Interviewer: The target is a Rap1a immunity protein domain-containing protein from Bacteroidota: MKKLITIIVLTLCTSVTFAQDFSDLANQKLKKVDSYKPAETKVLECVNYLFETPFDKNDLNRAVAQAYIIQWMTGTPDHSFALDSNAMELTKGSTDLFALFMAAMTKVVLEQPNQKLSNEAIYKQAEALLVSYCSDSNNKLKPSKKIKKLIKATE

The starting nanobody, numbered sequentially like the target, is: EVQLVESGGGLVQPGGSLTLSCAASGFDFEYYVMAWYRQAPGKKRELVAGIVMFNVTKYMDSVKGRFTISRDNAKNSVYLQMNSLRAEDTAVYYCARNDLGTYKYNEKYYSWGQGTLVTVSS

Predicted structure:
Amino acid sequence: MKKLITIIVLTLCTSVTFAQDFSDLANQKLKKVDSYKPAETKVLECVNYLFETPFDKNDLNRAVAQAYIIQWMTGTPDHSFALDSNAMELTKGSTDLFALFMAAMTKVVLEQPNQKLSNEAIYKQAEALLVSYCSDSNNKLKPSKKIKKLIKATE
Amino acid sequence: EVQLVESGGGLVQPGGSLTLSCAASGFDFEYYVMAWYRQAPGKKRELVAGIVMFNVTKYMDSVKGRFTISRDNAKNSVYLQMNSLRAEDTAVYYCARNDLGTYKYNEKYYSWGQGTLVTVSS
Repeated sequence: MKKLITIIVLTLCTSVTFAQDFSDLANQKLKKVDSYKPAETKVLECVNYLFETPFDKNDLNRAVAQAYIIQWMTGTPDHSFALDSNAMELTKGSTDLFALFMAAMTKVVLEQPNQKLSNEAIYKQAEALLVSYCSDSNNKLKPSKKIKKLIKATE
Repeated sequence: EVQLVESGGGLVQPGGSLTLSCAASGFDFEYYVMAWYRQAPGKKRELVAGIVMFNVTKYMDSVKGRFTISRDNAKNSVYLQMNSLRAEDTAVYYCARNDLGTYKYNEKYYSWGQGTLVTVSS
């Protein structure tokens, strides 16, 4: 009963669901320079899963998805992700916020493949994604002090 | 202040094993890319292994299958298990932390320990 309801809800909410079988990614290594570009479709599926489901530190599918995104980010020759003190302040006190912010930057970049986005534009769009995710109480991810201020500023 | 203190280097015979340790302090350890680099006499410093959040790892080709990088976030420590050591593994090994920037294995943006000498010789 609950699994049938969960499947129906996930199908209605996203095309990226538990049916993506992220468990196979746990042992998949991106080793060669030409493996990163083909992986971008799966990376975006992982990113969308994270933003389309509530935070749960015990969700192994989230953990596998995060690890795959990070492996891709650090190795891809096609993209560079600028991180600075603004990112650290935005996510201060939570590695979960920091990891989701990195996923947000990946989402911004991969969903706009035909644009040369500035580092500032990537940051602002990723910030907005993270703030939006945190502002929905159903997502159950505790915002930082900075994110709380940003949520207030839009109310 | 960022501090990285390596230990565990020494003299070992070919085919032997060593475990290098790096004790880190002065930063929120779990957030950062950590790496082991090495510099052999007369050679440029090179990436040996790196580790990121969620235990995502990278190795140079010549050490794959022989070396294992790991981290313990509770102890703010990074380890390099080195097995099946060879003479060409002789080098000073450096623990390194990415100082942000591009979140890549780019030595330009790293903070460094003092190094620990590994000598592989009969």

Designer: All structures and effects on binding here are computed predictions, not laboratory measurements.

Interviewer: What happens with L100->N and Y105->H in the binder's CDR3?

Designer: L100 rests against target L83, D84 and M88, while Y105 grazes target T74. The pair is expected to reduce affinity sharply. No reliable binding pose emerges, possibly because asparagine suits that greasy patch poorly.

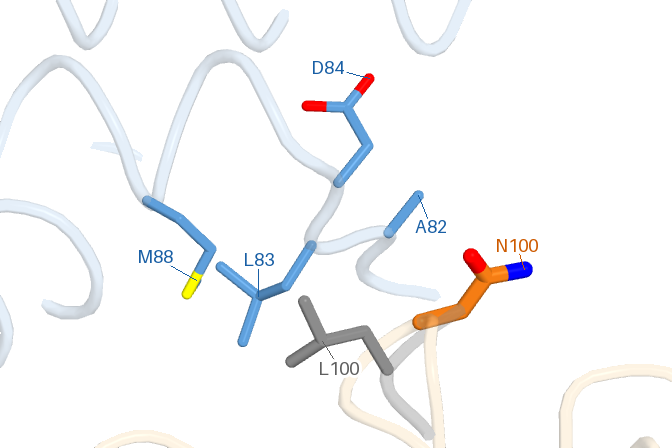
L100->N beside target L83, D84 and M88, with the old side chain gray, the new one orange and target residues blue. Only one of the repeated predictions is pictured each time, with dashes for its possible hydrogen bonds; the description keeps to bonds found in a majority of the models.

Interviewer: And E30->Q, V52->Q, L100->Y and Y105->N?

Designer: Besides those same CDR3 sites, this alters E30, which touches target T95, and V52, which meets target I70 and T74. Expected affinity falls steeply. The binder's placement is uncertain, and no single substitution can be blamed.

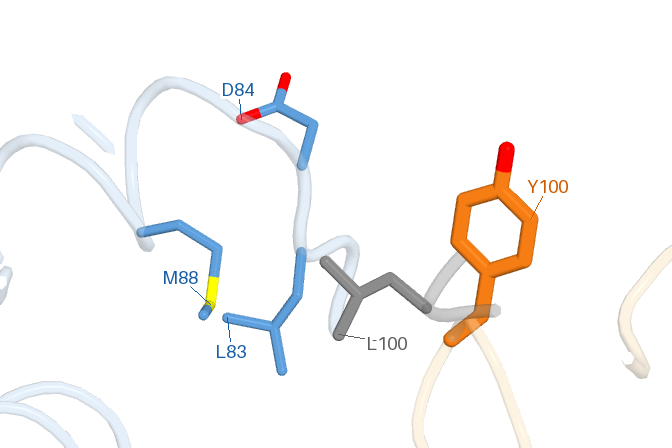
L100->Y with target L83, D84 and M88.

Interviewer: What about F54->N with K104->N?

Designer: F54 covers target Q66, A67, I70 and A99, and K104 hydrogen-bonds to the target backbone at M73, T76 and H79. This variant is expected to reduce affinity greatly. It has no dependable pose; asparagine probably replaces neither the ring's surface nor lysine's reach.

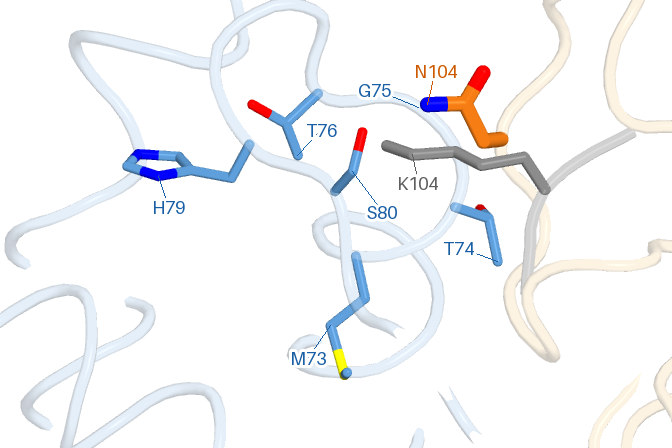
K104->N with target M73, T76 and H79.

Interviewer: How do M53->Y, F54->V, L100->F and T102->I fare?

Designer: M53 contacts target T95 and F98, T102 skims target S80 and F81, and F54 and L100 sit as before. A large reduction in affinity is expected. The complex is unresolved, suggesting that hydrophobic side chains also need suitable shapes.

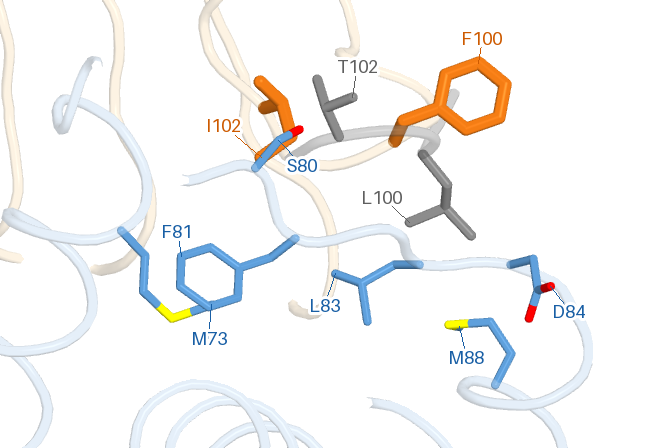
L100->F and T102->I with target S80, F81, L83 and M88.

Interviewer: Suppose the substitutions are Y31->N, Y32->D, T102->A and Y105->R.

Designer: Y31 lies against target M88, S94, T95 and F98, and Y32 shares that methionine; the other two make only glancing contact. Predicted affinity is much reduced, with no trustworthy pose. Stripping two rings from a largely nonpolar patch is a plausible cause.

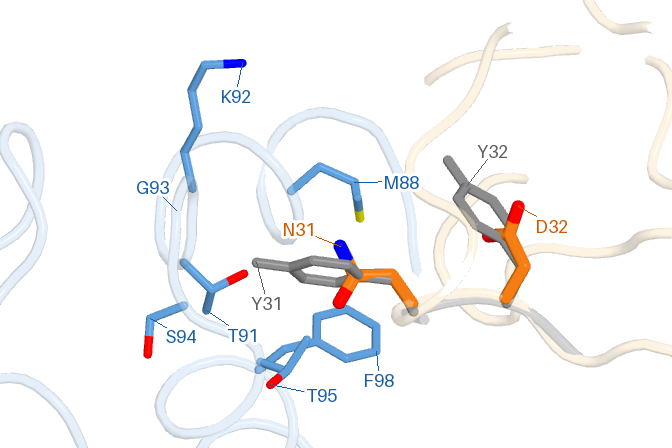
Y31->N and Y32->D with target M88, S94, T95 and F98.

Interviewer: And E30->S, V56->L, L100->Y and G101->K?

Designer: V56 touches target A67, I70 and Q71, and G101 shares a backbone hydrogen bond with target L83. Changing them alongside E30 and L100 is expected to reduce affinity severely. Without a credible pose, the cause stays open.

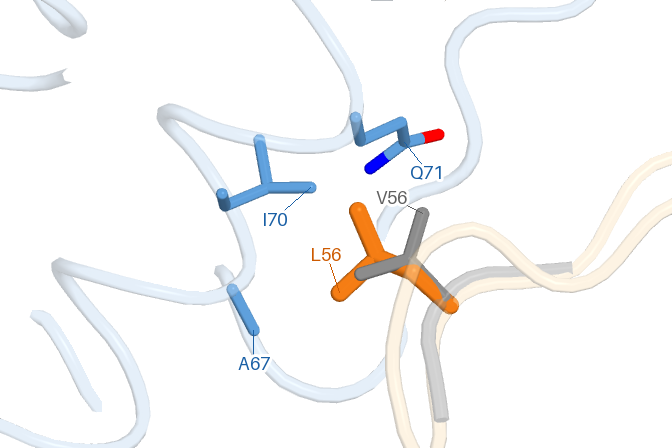
V56->L with target A67, I70 and Q71.

Interviewer: What comes of E30->R, Y31->F, G101->V and Y103->F?

Designer: E30 touches target T95, Y31 hydrogen-bonds to the target backbone at T91 and S94, G101 pairs with target L83, and Y103 covers target T74, L83, F98 and M102. The set is expected to enhance affinity and becomes the current lead.

The pose moves. V101 nestles among target M73, F81, L83 and M102, and binder D99, V101 and F103 form backbone bonds with target L83, F81 and T74, respectively. L100 moves to target A82, F31 keeps the ring's packing without the hydrogen bonds, and R30 makes only light contact. Valine may help by taking over hydrophobic surface from residue 103, though its effect is not isolated.

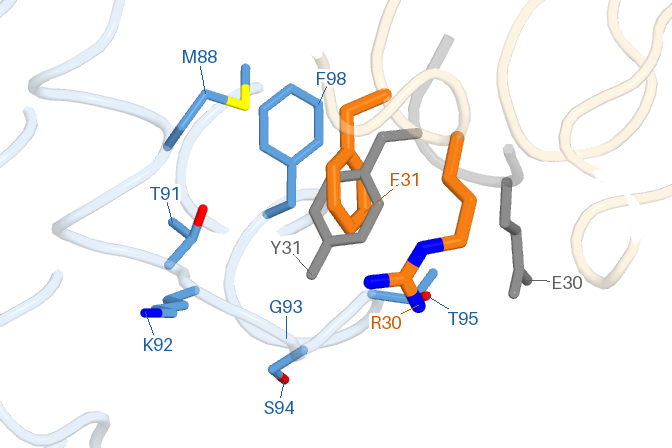
Y31->F and E30->R with target M88, G93, S94, T95 and F98.

Interviewer: From that lead, what do Y32->I and M53->F do?

Designer: Y32 meets target L83 and M88, and M53 meets target T95, F98 and A99. Expected affinity drops heavily. No clear pose remains; perhaps isoleucine lacks the reach, or a rigid ring cannot fit where methionine bends.

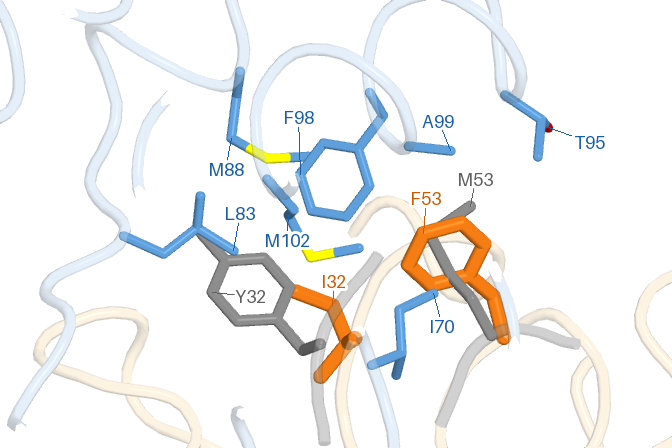
M53->F and Y32->I with target L83, M88, T95 and F98.

Interviewer: And V101->F with T102->S?

Designer: V101 occupies the hydrophobic patch around target F81, while T102 touches target T74 and bonds to its backbone. Enhanced affinity is expected, making this the current lead. F101 keeps valine's contacts and adds target I70, T74 and F98, and S102 retains the hydrogen bond. Fuller packing is the likely benefit, although the two changes come together.

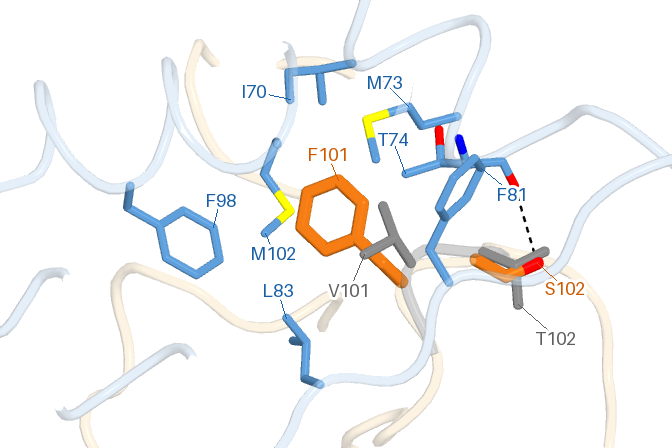
V101->F and T102->S with target I70, T74, F81 and F98.

Interviewer: How about F31->Y, D99->A, S102->T and K108->D?

Designer: F31 sits by target M88 and F98, D99 and S102 bond to the backbone of target L83 and T74, respectively, and K108 has no lasting contact. The combination is expected to reduce affinity markedly. Y31 adds hydrogen bonds, but A99 and T102 disengage and Y32 loses its packing, which may outweigh that gain.

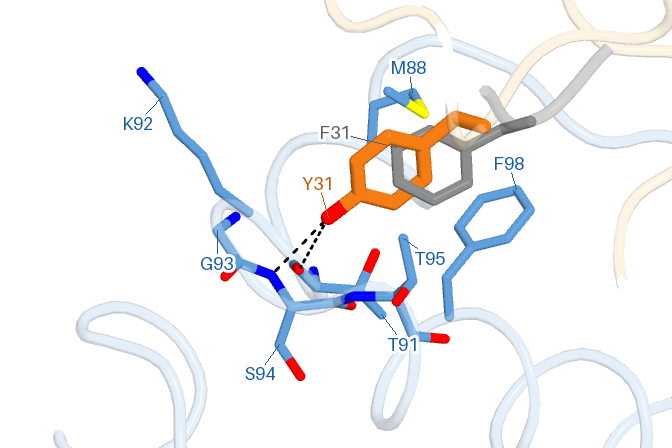
F31->Y with target M88, S94, T95 and F98.

Interviewer: What if F31->Y comes with V56->I, D99->L and Y109->T?

Designer: F31 and D99 start as just described, V56 lies on the target helix around I70, and Y109 has no stable partner. Predicted affinity is essentially unchanged, so the current lead stays. I56 keeps valine's contacts and L99 keeps the backbone bond, which apparently needs no aspartate. Tyrosine at 31 alone therefore seems unlikely to explain the previous drop.

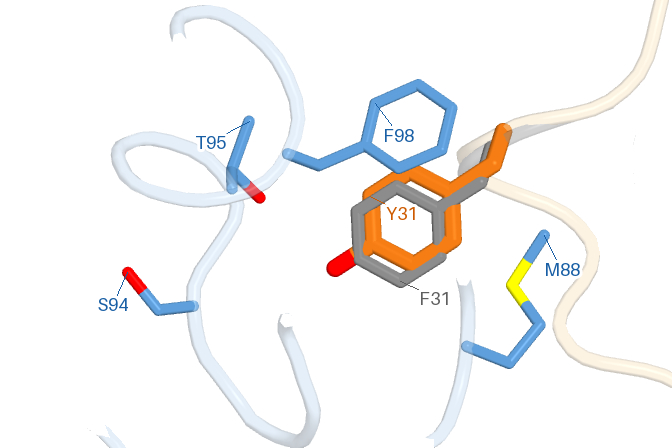
F31->Y with target M88, S94, T95 and F98.

Interviewer: What follows from F31->L, V33->W, F101->N and F103->M?

Designer: F31 and F101 both reach target F98, V33 brushes target T74, and F103 leans on and bonds to that threonine. This is expected to reduce affinity drastically. The binder finds no convincing position, plausibly because three interface rings disappear at once.

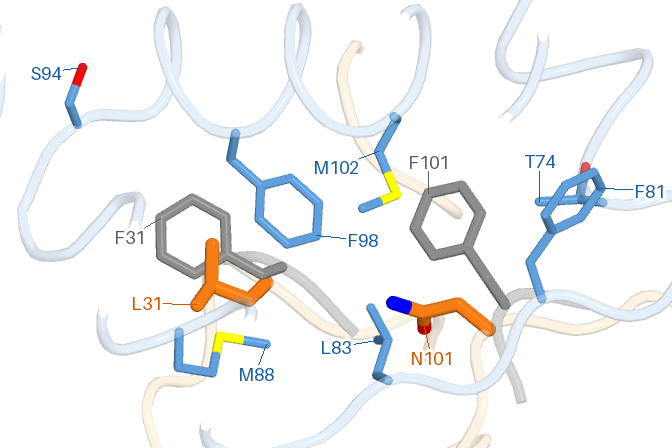
F101->N and F31->L with target F81, L83, M88 and F98.

Interviewer: And R30->Q, F31->W, Y32->L and F101->N?

Designer: R30 grazes target G93 and T95, F31 and Y32 share target M88, and F101 spans the hydrophobic patch. Much lower affinity is predicted. In a shifted pose, W31 keeps its site, but L32 lets go and N101 makes only a backbone bond to target L83. Lost nonpolar packing probably matters most.

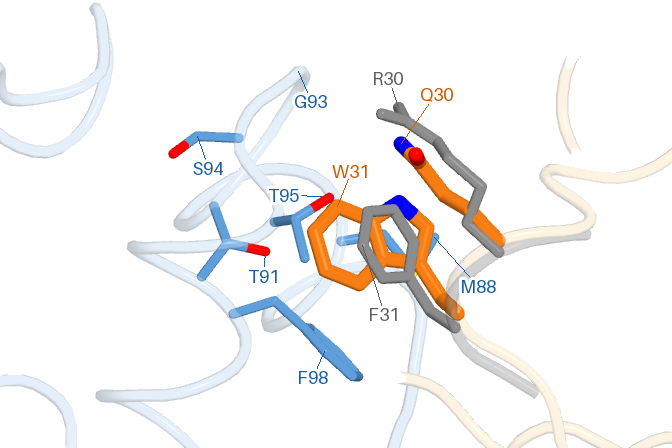
F31->W and R30->Q with target M88, G93, T95 and F98.

Interviewer: Where do F31->Y, F101->A, F103->W and K104->R leave things?

Designer: F31 and F101 hold those same sites, while F103 and K104 bond to the backbone of target T74 and T76, respectively. The variant is expected to reduce affinity strongly. A101 hardly reaches the target, and W103 spreads onto target I70, L83, F98 and M102. That coverage may not repay the hydrogen bonds lost at binder positions 101 to 103.

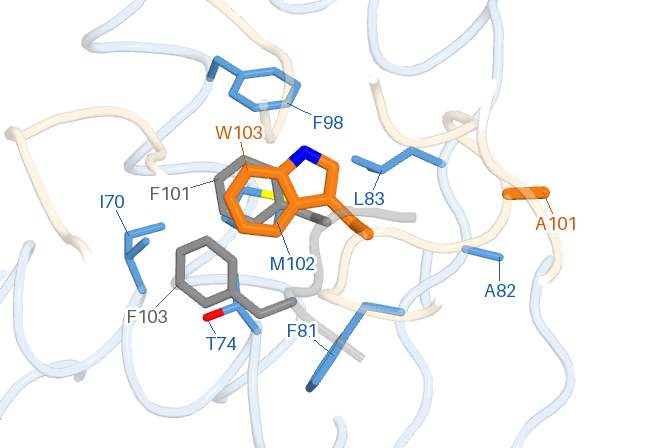
F101->A and F103->W with target I70, F81, L83, F98 and M102.

Interviewer: What about F29->V, N55->G, F101->V and Y109->S?

Designer: Only F101, in the hydrophobic patch, has steady target contacts. Together these are expected to enhance affinity, and the variant becomes the current lead. V101 keeps target M73, F81, L83 and M102 and its backbone bond, and V52 picks up target I70. The contacts do not explain the gain, since valine covers less than phenylalanine; the other substitutions might alter loop shape.

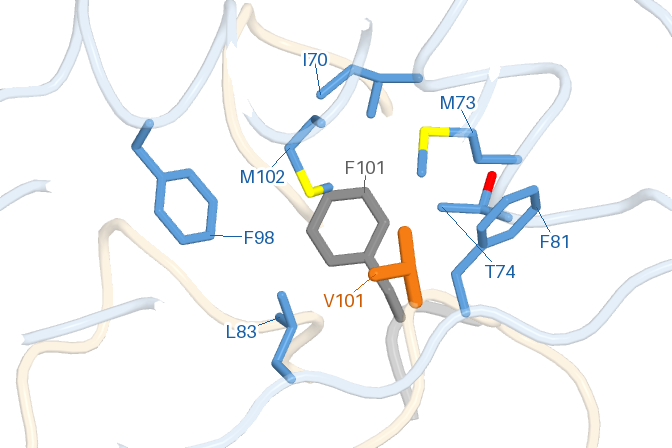
F101->V with target M73, F81, L83 and M102.

Interviewer: And F31->L, F54->S, V56->P and K104->L?

Designer: F31 now touches target M88, G93, S94 and F98, F54 and V56 share target A67 and I70, and K104 bonds to target T76. A major loss of affinity is expected. No pose is reliable, perhaps because all three binding loops are disturbed.

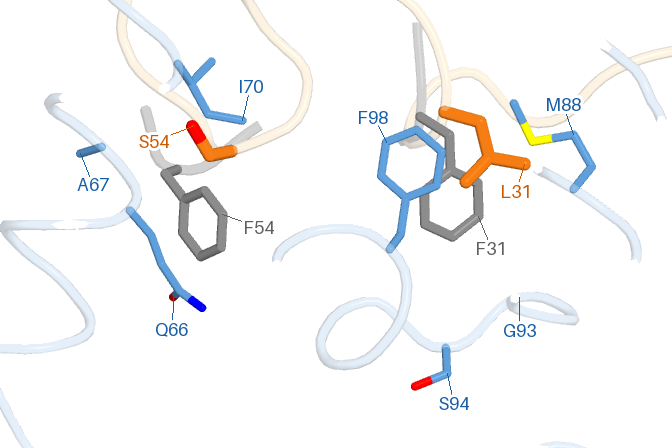
F31->L and F54->S with target A67, I70, M88 and F98.

Interviewer: How does F31->R with L100->K fare?

Designer: F31 occupies that same site, and L100 rests on target A82. The pair is expected to reduce affinity substantially. The binder shifts, with R31 hydrogen-bonding to target T91 and S94 and K100 only skimming target S80 to A82. The new bonds may not offset placing charge against nonpolar surface.

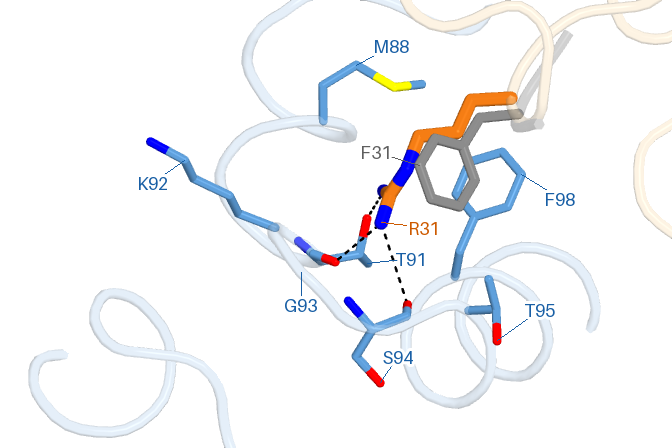
F31->R with target M88, T91, S94 and F98.

Interviewer: Which design is best overall?

Designer: The current lead, carrying F29->V, E30->R, Y31->F, N55->G, G101->V, T102->S, Y103->F and Y109->S. Its interface is confidently modelled, and its expected affinity is far above the start's. Its sequence is: EVQLVESGGGLVQPGGSLTLSCAASGFDVRFYVMAWYRQAPGKKRELVAGIVMFGVTKYMDSVKGRFTISRDNAKNSVYLQMNSLRAEDTAVYYCARNDLVSFKYNEKSYSWGQGTLVTVSS

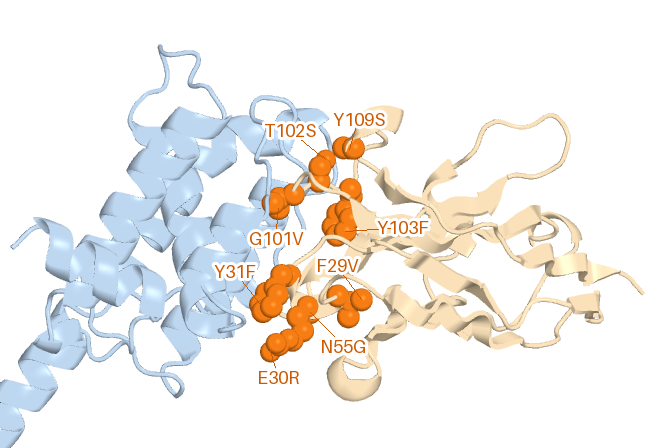
The final complex, with the target pale blue, the binder pale orange and side chains that differ from the start as orange spheres.

Interviewer: What does this target want from a binder?

Designer: The predictions favor hydrophobic packing supported by hydrogen bonds to the target's backbone. In CDR1, that means phenylalanine or possibly tyrosine at 31 against target M88 and F98, with binder Y32 alongside. In CDR2, V52, M53, F54 and valine or isoleucine at 56 cover the helical surface around target I70 and F98.

In CDR3, they favor valine or phenylalanine at 101 against target M73, F81, L83 and M102, backbone pairing through binder positions 99, 101 and 103, and K104 reaching target T76. They disfavor variants with charged or nonaromatic residues at 31, smaller residues at 54, or alanine or asparagine at 101, though each of those lessons comes from substitutions made in combination.